The starting design is a minibinder of 81 residues, set against an Lrp/AsnC family transcriptional regulator from Listeria. Every structure and binding outcome here comes from computational prediction rather than measurement.

Target sequence: MDINRQIMAELTKDARQSFQEIGKKLHLSGQAVSARVKKLEEEKQIIGYTIKRNDLETAYITVFMQSTAYTAFEEELSRQESVEQLAKITGEGCYLIIYRYESVNQLEDFLQTLLRYGRYRINTAVRKIK

Starting binder: GITVTVSANEVLIELPADASRAEERRAFVHAINLPRELLEEYRAEFDSDPAAGNGAVTIDAERLPDGLIRVRARFPFRLPQ

Here is the predicted structure of the unmutated complex.
Amino acid sequence: MDINRQIMAELTKDARQSFQEIGKKLHLSGQAVSARVKKLEEEKQIIGYTIKRNDLETAYITVFMQSTAYTAFEEELSRQESVEQLAKITGEGCYLIIYRYESVNQLEDFLQTLLRYGRYRINTAVRKIK
Amino acid sequence: GITVTVSANEVLIELPADASRAEERRAFVHAINLPRELLEEYRAEFDSDPAAGNGAVTIDAERLPDGLIRVRARFPFRLPQ
Repeated sequence: MDINRQIMAELTKDARQSFQEIGKKLHLSGQAVSARVKKLEEEKQIIGYTIKRNDLETAYITVFMQSTAYTAFEEELSRQESVEQLAKITGEGCYLIIYRYESVNQLEDFLQTLLRYGRYRINTAVRKIK
Repeated sequence: GITVTVSANEVLIELPADASRAEERRAFVHAINLPRELLEEYRAEFDSDPAAGNGAVTIDAERLPDGLIRVRARFPFRLPQ
């Protein structure tokens, strides 16, 4: 297995591990791990770090476009931090959105913007399993 | 005005093109909260029926060409009137 893939696997398990801790597991110095991580970031193999918030609700939204304004739609939604994921999908739906929100009013405002582009289907989380 | 139609397994909310922004917000907030309200009311039915657990409660919305907004909530079980 590629050592860079092993480093990324360790960071995926726990990104707060020190590079020394990762190095011990992989038989590398902390400095060697640090250099490899920097290169992975420069090469866009690691594109960022984030946290998992437990104080947000989740809505799963499929948008079925009724407008040809695909570029405008993608640009508008890509700028919104509450849009955790935006994907053009196969099948009958055009886009899948994972939306993270603090209040129903915030969600409603977002859903109003979607109606400019097409119809939507929304499911809110009943129970978080993972 | 706003109309609400309840059928065997569906709640249909229709907002006319001239509905106020406040009316639109109330309808969407209601439609978004409706599945949770029904799940709480009929929890025993949901928990005891594997098909209900796998059946979707879905909310669909669209703006029609004449400006009408249609919000449809569909349930895997029969609704009380």

The binder's first helix lies against a target helix. Binder residues Arg21 and Arg25 form salt bridges with the target's Glu108 and Asp109, while Phe28, Val29 and Ile32 cover a largely nonpolar patch including Val104, Leu107, Leu111 and Leu115. Alongside, the binder's third strand pairs with a target strand at Tyr120 and Ile122. Each variant is made from, and compared with, the best design so far, called the current lead.

## Variant 1

Does N33L compromise predicted recognition of the target?

Result: No, recognition is about the same. The binder's Asn33 only grazes the target's Val104, whereas leucine packs against it. This added nonpolar contact brings no clear benefit, and the starting design remains the current lead.

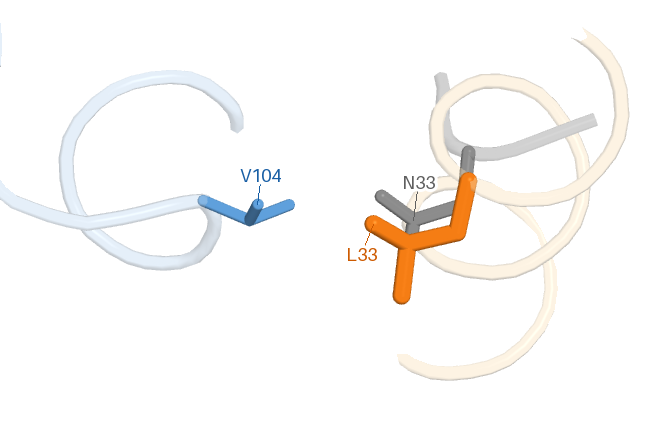
N33L beside Val104, with the old side chain gray, the new one orange and target residues blue. Here and below, any dashes link polar atoms that lie close in one sampled model; the text follows the consensus of the predictions, so the two can differ.

## Variant 2

Is predicted binding gained or reduced with I32A/T58D?

Result: Reduced, and the swaps are dropped. The binder's Ile32 packs on the target's Val104, Leu107 and Leu111, and its Thr58 on Arg121. The variant cannot be placed reliably. Alanine may leave the nonpolar patch underfilled, but either swap could be responsible.

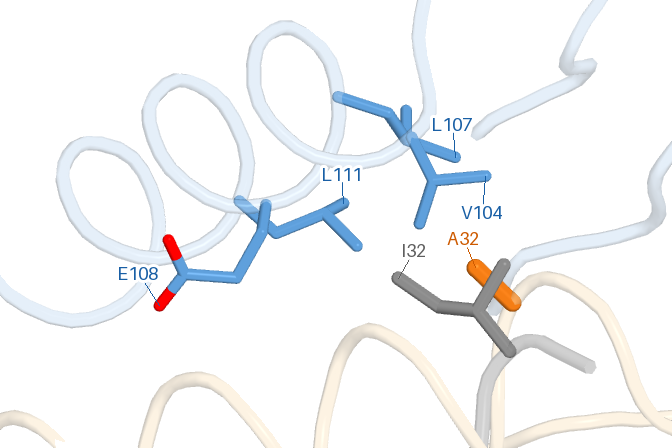
I32A with target residues Val104, Leu107, Glu108 and Leu111.

## Variant 3

A61W would impair predicted recognition of the target. True?

Result: True, and severely, so alanine stays. The binder's Ala61 packs on the target's Tyr120, and their backbones share a hydrogen bond. With tryptophan, no dependable arrangement emerges, perhaps because its bulky rings keep the strands apart.

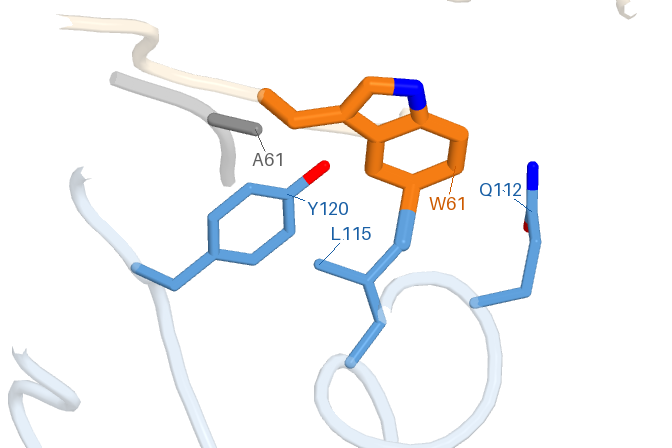
A61W with target residues Gln112, Leu115 and Tyr120.

## Variant 4

Could R21Q/I32Y cost the binder some of its modelled grip?

Result: No, the grip stays much as before, as does the current lead. Gln21 gives up arginine's salt bridges to the target's Glu108 and Asp109. Tyr32 keeps Val104 and Leu107, trades Leu111 for Ile122 and Thr124, and hydrogen-bonds to Tyr101. Gains at one position may offset losses at the other.

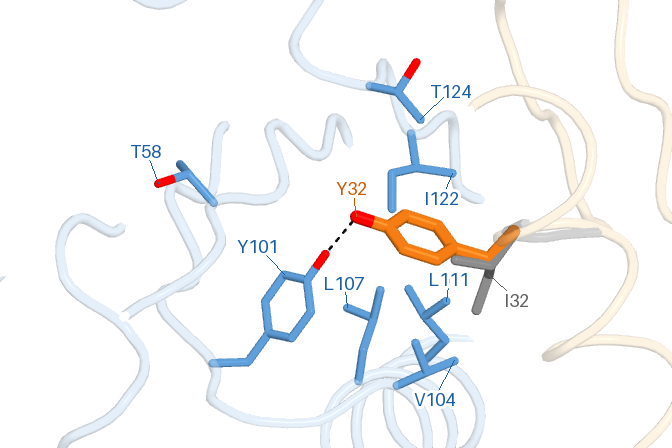
I32Y with target residues including Tyr101, Val104, Leu107, Ile122 and Thr124.

## Variant 5

What happens to predicted binding if R25H/E62G is introduced?

Result: It decreases sharply, and neither swap is kept. The binder's Arg25 bridges to the target's Glu108 and Asp109, and its Glu62 rests on Arg119. The variant's placement is uncertain. Histidine is shorter and mostly uncharged, and glycine can loosen a strand, so both are plausible causes.

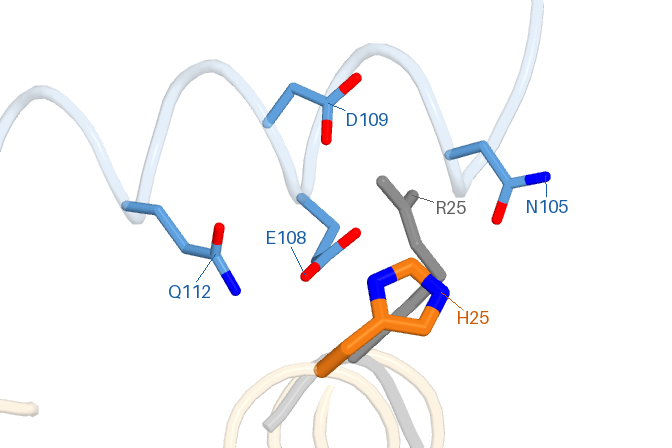
R25H with target residues Asn105, Glu108, Asp109 and Gln112.

## Variant 6

Is predicted binding worse or better with E24L/L68A?

Result: Neither; it is essentially unchanged, and the current lead stands. Binder position 24 only brushes the target's Glu108 and Gln112 with either side chain, and position 68 makes no lasting contact before or after. Both appear peripheral.

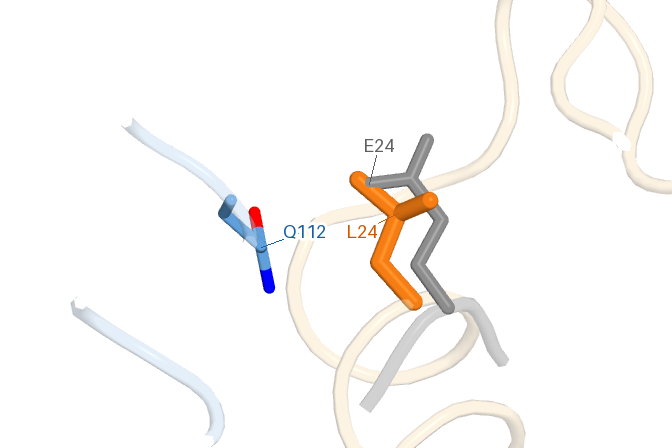
E24L beside the target's Gln112.

## Variant 7

Does E24V/I32L compromise predicted recognition?

Result: No, recognition improves, and this becomes the current lead. Val24 stays at the fringe, like the glutamate it replaces. Leu32 keeps isoleucine's packing on the target's Val104, Leu107 and Leu111 and also reaches Ile122. Leucine's different branching may suit this patch, though the paired swaps leave the credit unsettled.

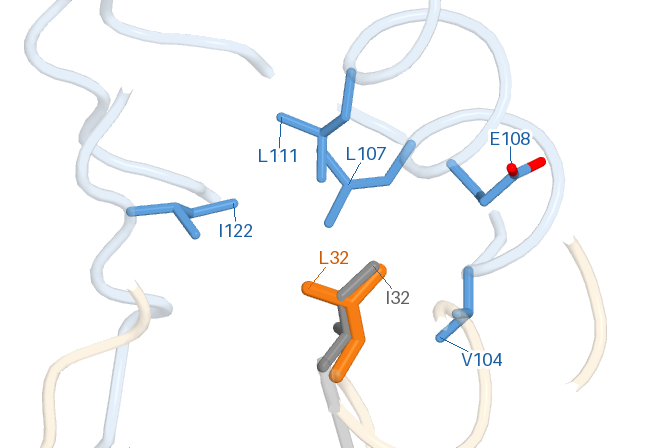
I32L with target residues Val104, Leu107, Glu108, Leu111 and Ile122.

## Variant 8

Is predicted binding gained or reduced with F28M?

Result: Gained, so Met28 joins the current lead. Both phenylalanine and methionine pack on the target's Glu108. Elsewhere, the binder's Arg25 loses a hydrogen bond to Asn105, and Leu32 loses its contact with Ile122. These contacts do not explain the gain; flexible methionine may simply settle more easily than a rigid ring.

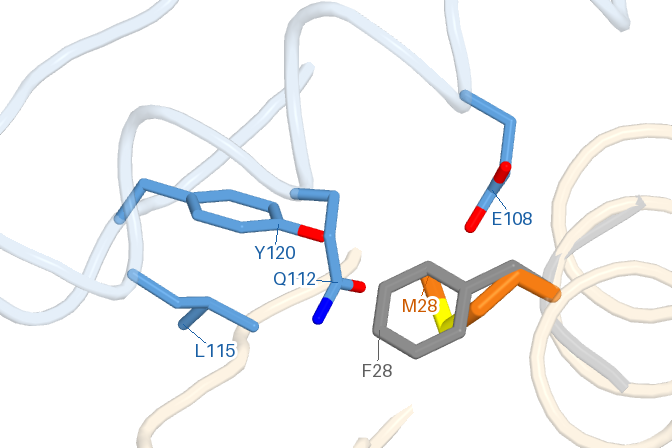
F28M with target residues Glu108, Gln112, Leu115 and Tyr120.

## Variant 9

A61I/E62A would impair predicted recognition. True?

Result: True, by a wide margin, and both swaps are discarded. Ile61 retains the backbone bond and packing with the target's Tyr120 and adds Ile122, while Ala62 still meets Arg119. The binder's Met28 gains Leu111, but Ile69 leaves Leu115 and Arg25 loses a hydrogen bond to Asn105's backbone. Bulk at 61 may shift the binder, although E62A could contribute.

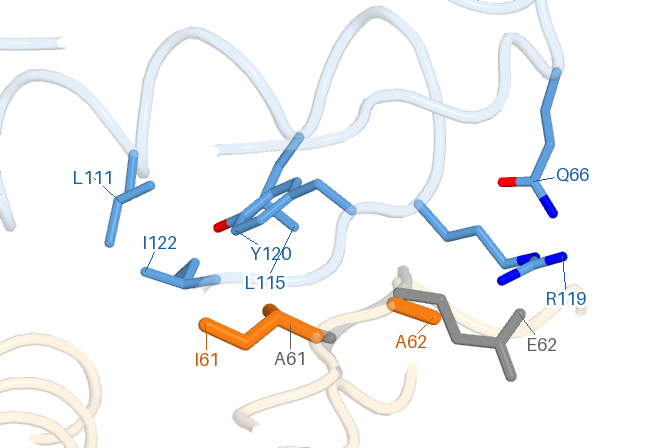
A61I/E62A with target residues including Leu115, Arg119, Tyr120 and Ile122.

## Variant 10

Could V24E weaken the modelled grip?

Result: No, the grip holds about steady, and Val24 stays. Valine scarcely reaches the target, and the restored glutamate sits near the like-charged target Glu108 at no evident cost. This suggests that I32L supplied most of the gain from E24V/I32L.

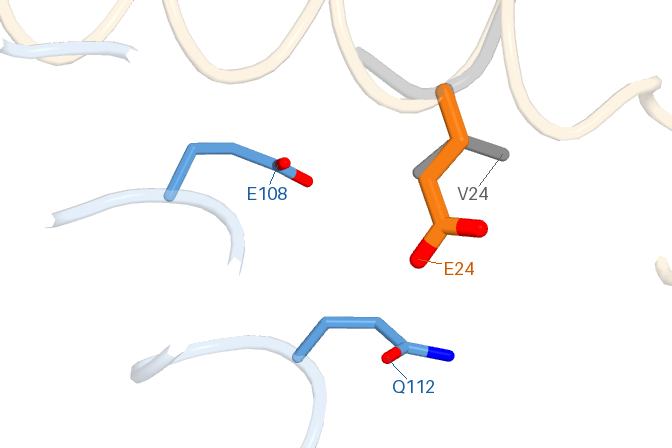
V24E with target residues Glu108 and Gln112.

## Variant 11

What happens to predicted binding with R21A?

Result: It falls steeply, so Arg21 is retained. Alanine loses the salt bridges to the target's Glu108 and Asp109 and makes no stable contact, while the binder's Arg74 comes near the like-charged target Arg121. The bridges probably matter, and their loss in R21Q/I32Y may have been cushioned by tyrosine or by glutamine itself.

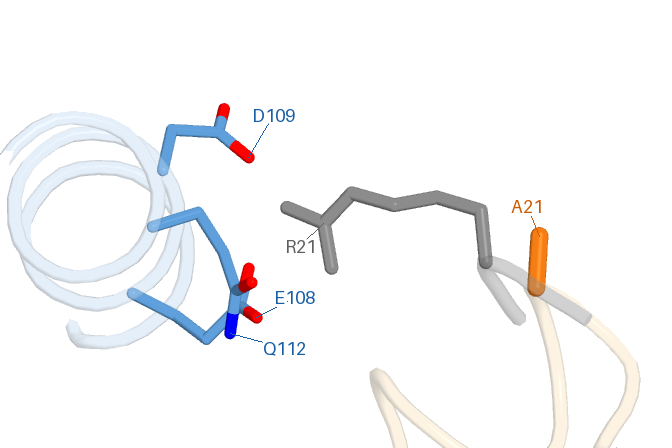
R21A with target residues Glu108, Asp109 and Gln112.

## Variant 12

Is predicted binding worse or better with R21F/R25Y?

Result: Much worse, and both arginines stay. Each bridges to the target's Glu108 and Asp109, and Arg25 also hydrogen-bonds to Asn105's backbone. The aromatic variant finds no convincing position, plausibly because uncharged rings cannot complement this acidic patch.

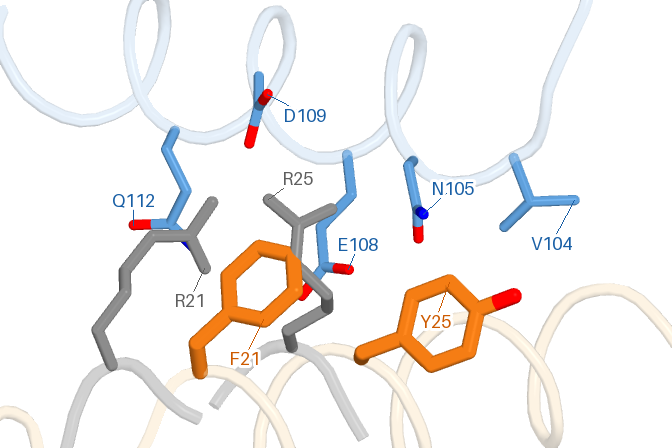
R21F/R25Y with target residues Val104, Asn105, Glu108, Asp109 and Gln112.

## Variant 13

Does A61D compromise predicted recognition?

Result: Yes, heavily, and the swap is rejected. Where the binder's Ala61 sits against the target's Tyr120, aspartate leaves the docking unresolved. A larger, charged side chain probably fits poorly in this close, largely nonpolar setting.

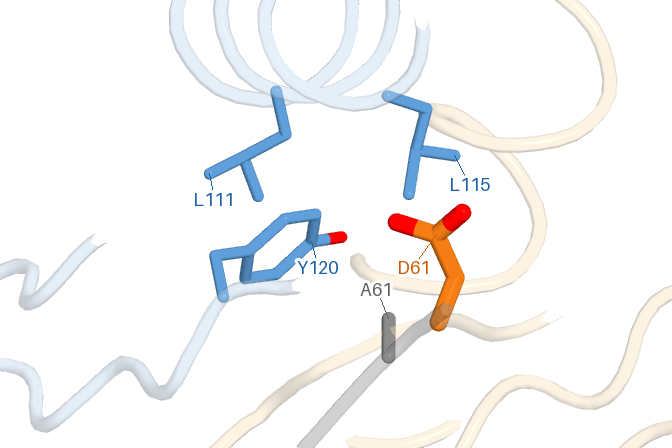
A61D, laid onto the earlier design's pose, with target residues Leu111, Leu115 and Tyr120.

## Variant 14

Is predicted binding gained or reduced with L32F?

Result: Greatly reduced, so leucine remains. The binder's Leu32 packs on the target's Val104, Leu107, Glu108 and Leu111, whereas phenylalanine yields no trustworthy complex. Size alone is an unlikely explanation, since tyrosine was tolerated in R21Q/I32Y. Its hydrogen bond to Tyr101, or the different surrounding sequence, may account for the contrast.

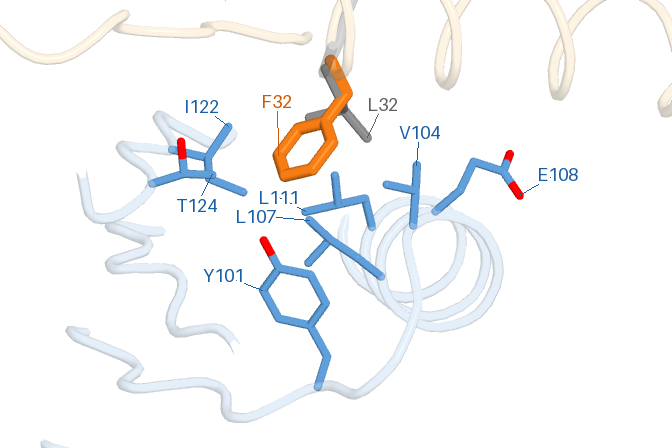
L32F with target residues including Tyr101, Val104, Leu107, Glu108 and Leu111.

## Variant 15

R63K would impair predicted recognition. True?

Result: Not true; recognition stays roughly level, and Arg63 is kept. This binder arginine only skims the target's Gln66, Gln112 and Leu115. Lysine preserves the charge and still skims Gln66 and Leu115, so little changes.

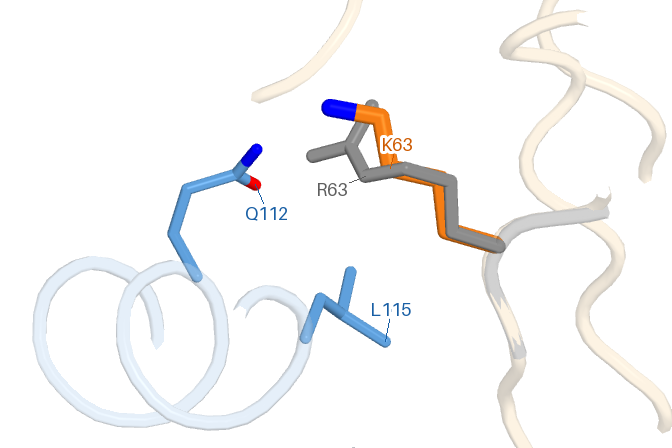
R63K with target residues Gln112 and Leu115.

## Variant 16

Could N33V cost the binder some of its modelled grip?

Result: Yes, the grip loosens greatly, and Asn33 stays. Valine turns a glancing contact with the target's Val104 into packing, as leucine did harmlessly, and the binder's Arg74 approaches the target's Arg121. The new packing does not explain the loss. Valine branches next to the backbone, which may unsettle the binder's helix.

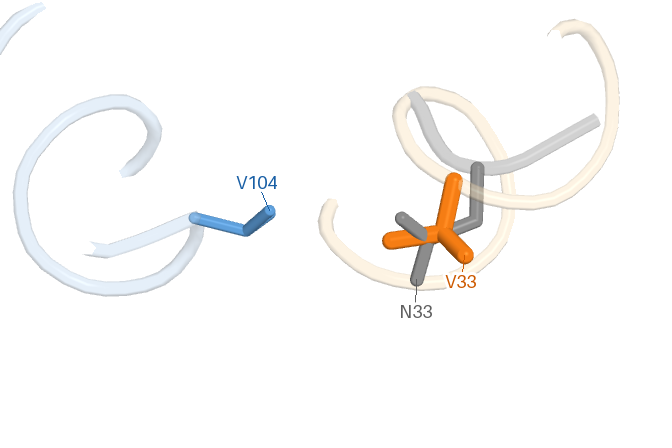
N33V beside the target's Val104.

## Variant 17

What happens to predicted binding with A8E/V24E?

Result: It barely moves, leaving the current lead in place. Binder position 8, in a loop, has no consistent target contact either way, and Glu24 again lies near the target's Glu108. The binder's Arg74 nears Arg121 here too, so that repulsion alone is unlikely to explain the losses with R21A and N33V.

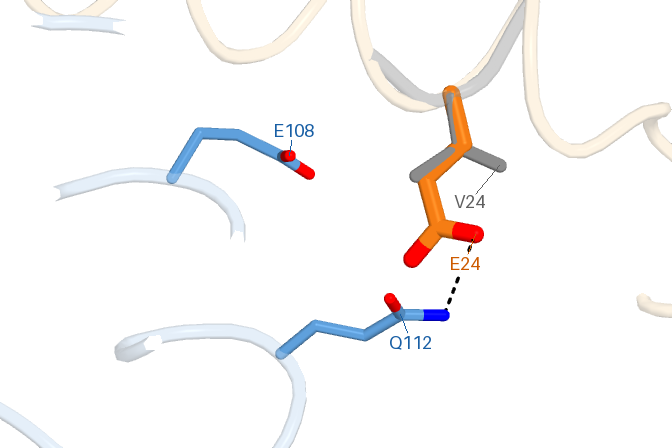
V24E with target residues Glu108 and Gln112.

## Variant 18

Is predicted binding worse or better with A61G?

Result: Better, and this becomes the current lead. Glycine gives up alanine's packing on the target's Tyr120 but keeps the backbone hydrogen bond. The binder's Val57 exchanges its hydrogen bond to Asn123 for bonds to Thr124, including one between backbones, and Pro35 now packs on Thr124. Removing the side chain may let the strands pair more fully, consistent with the losses in every variant that enlarged position 61.

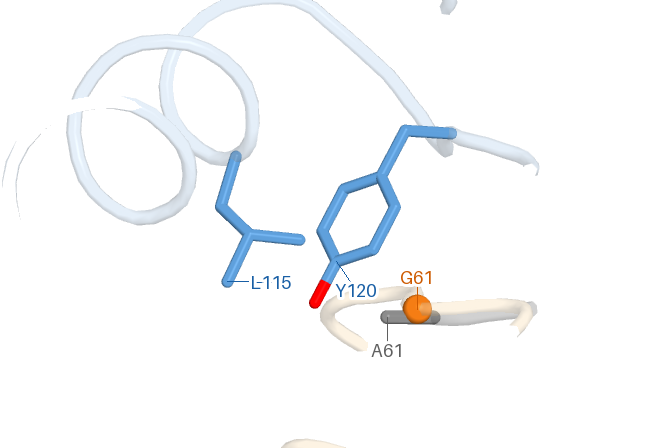
A61G with target residues Leu115 and Tyr120.

## What the predictions favor

The best design overall carries E24V/F28M/I32L/A61G. It is predicted to bind far better than the starting design, with a confidently modelled interface.

Final binder: GITVTVSANEVLIELPADASRAEVRRAMVHALNLPRELLEEYRAEFDSDPAAGNGAVTIDGERLPDGLIRVRARFPFRLPQ

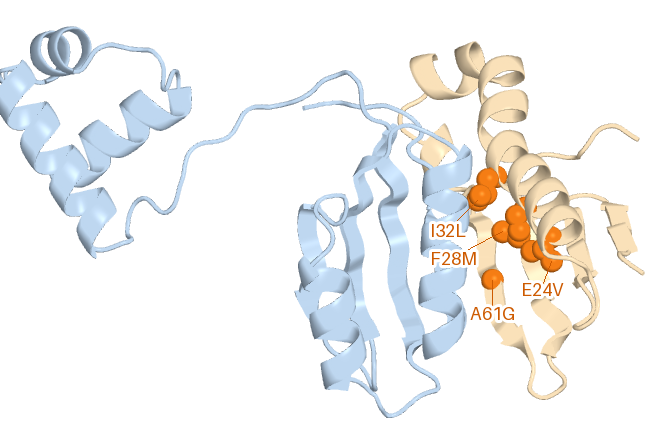
The whole final complex, with the target pale blue, the binder pale orange and side chains that differ from the start as orange spheres.

Along the binder's helix, the predictions favor arginines at 21 and 25 facing the target's acidic Glu108 and Asp109, flexible methionine at 28 against Glu108, and leucine at 32 on Val104, Leu107 and Leu111.

Along the strand, they favor backbone pairing of binder residues 57, 59 and 61 with the target's Thr124, Ile122 and Tyr120, with glycine at 61. The binder's Asp60 bridges to Arg121 and its Ile69 packs on Leu115 in the model, though neither was varied. Binder positions 8, 24, 63 and 68 tolerate the swaps tried.

The predictions disfavor bulk or charge at 61, phenylalanine at 32, valine at 33, and removing the helix arginines without compensation. Added packing alone does not reliably improve predicted binding to this target.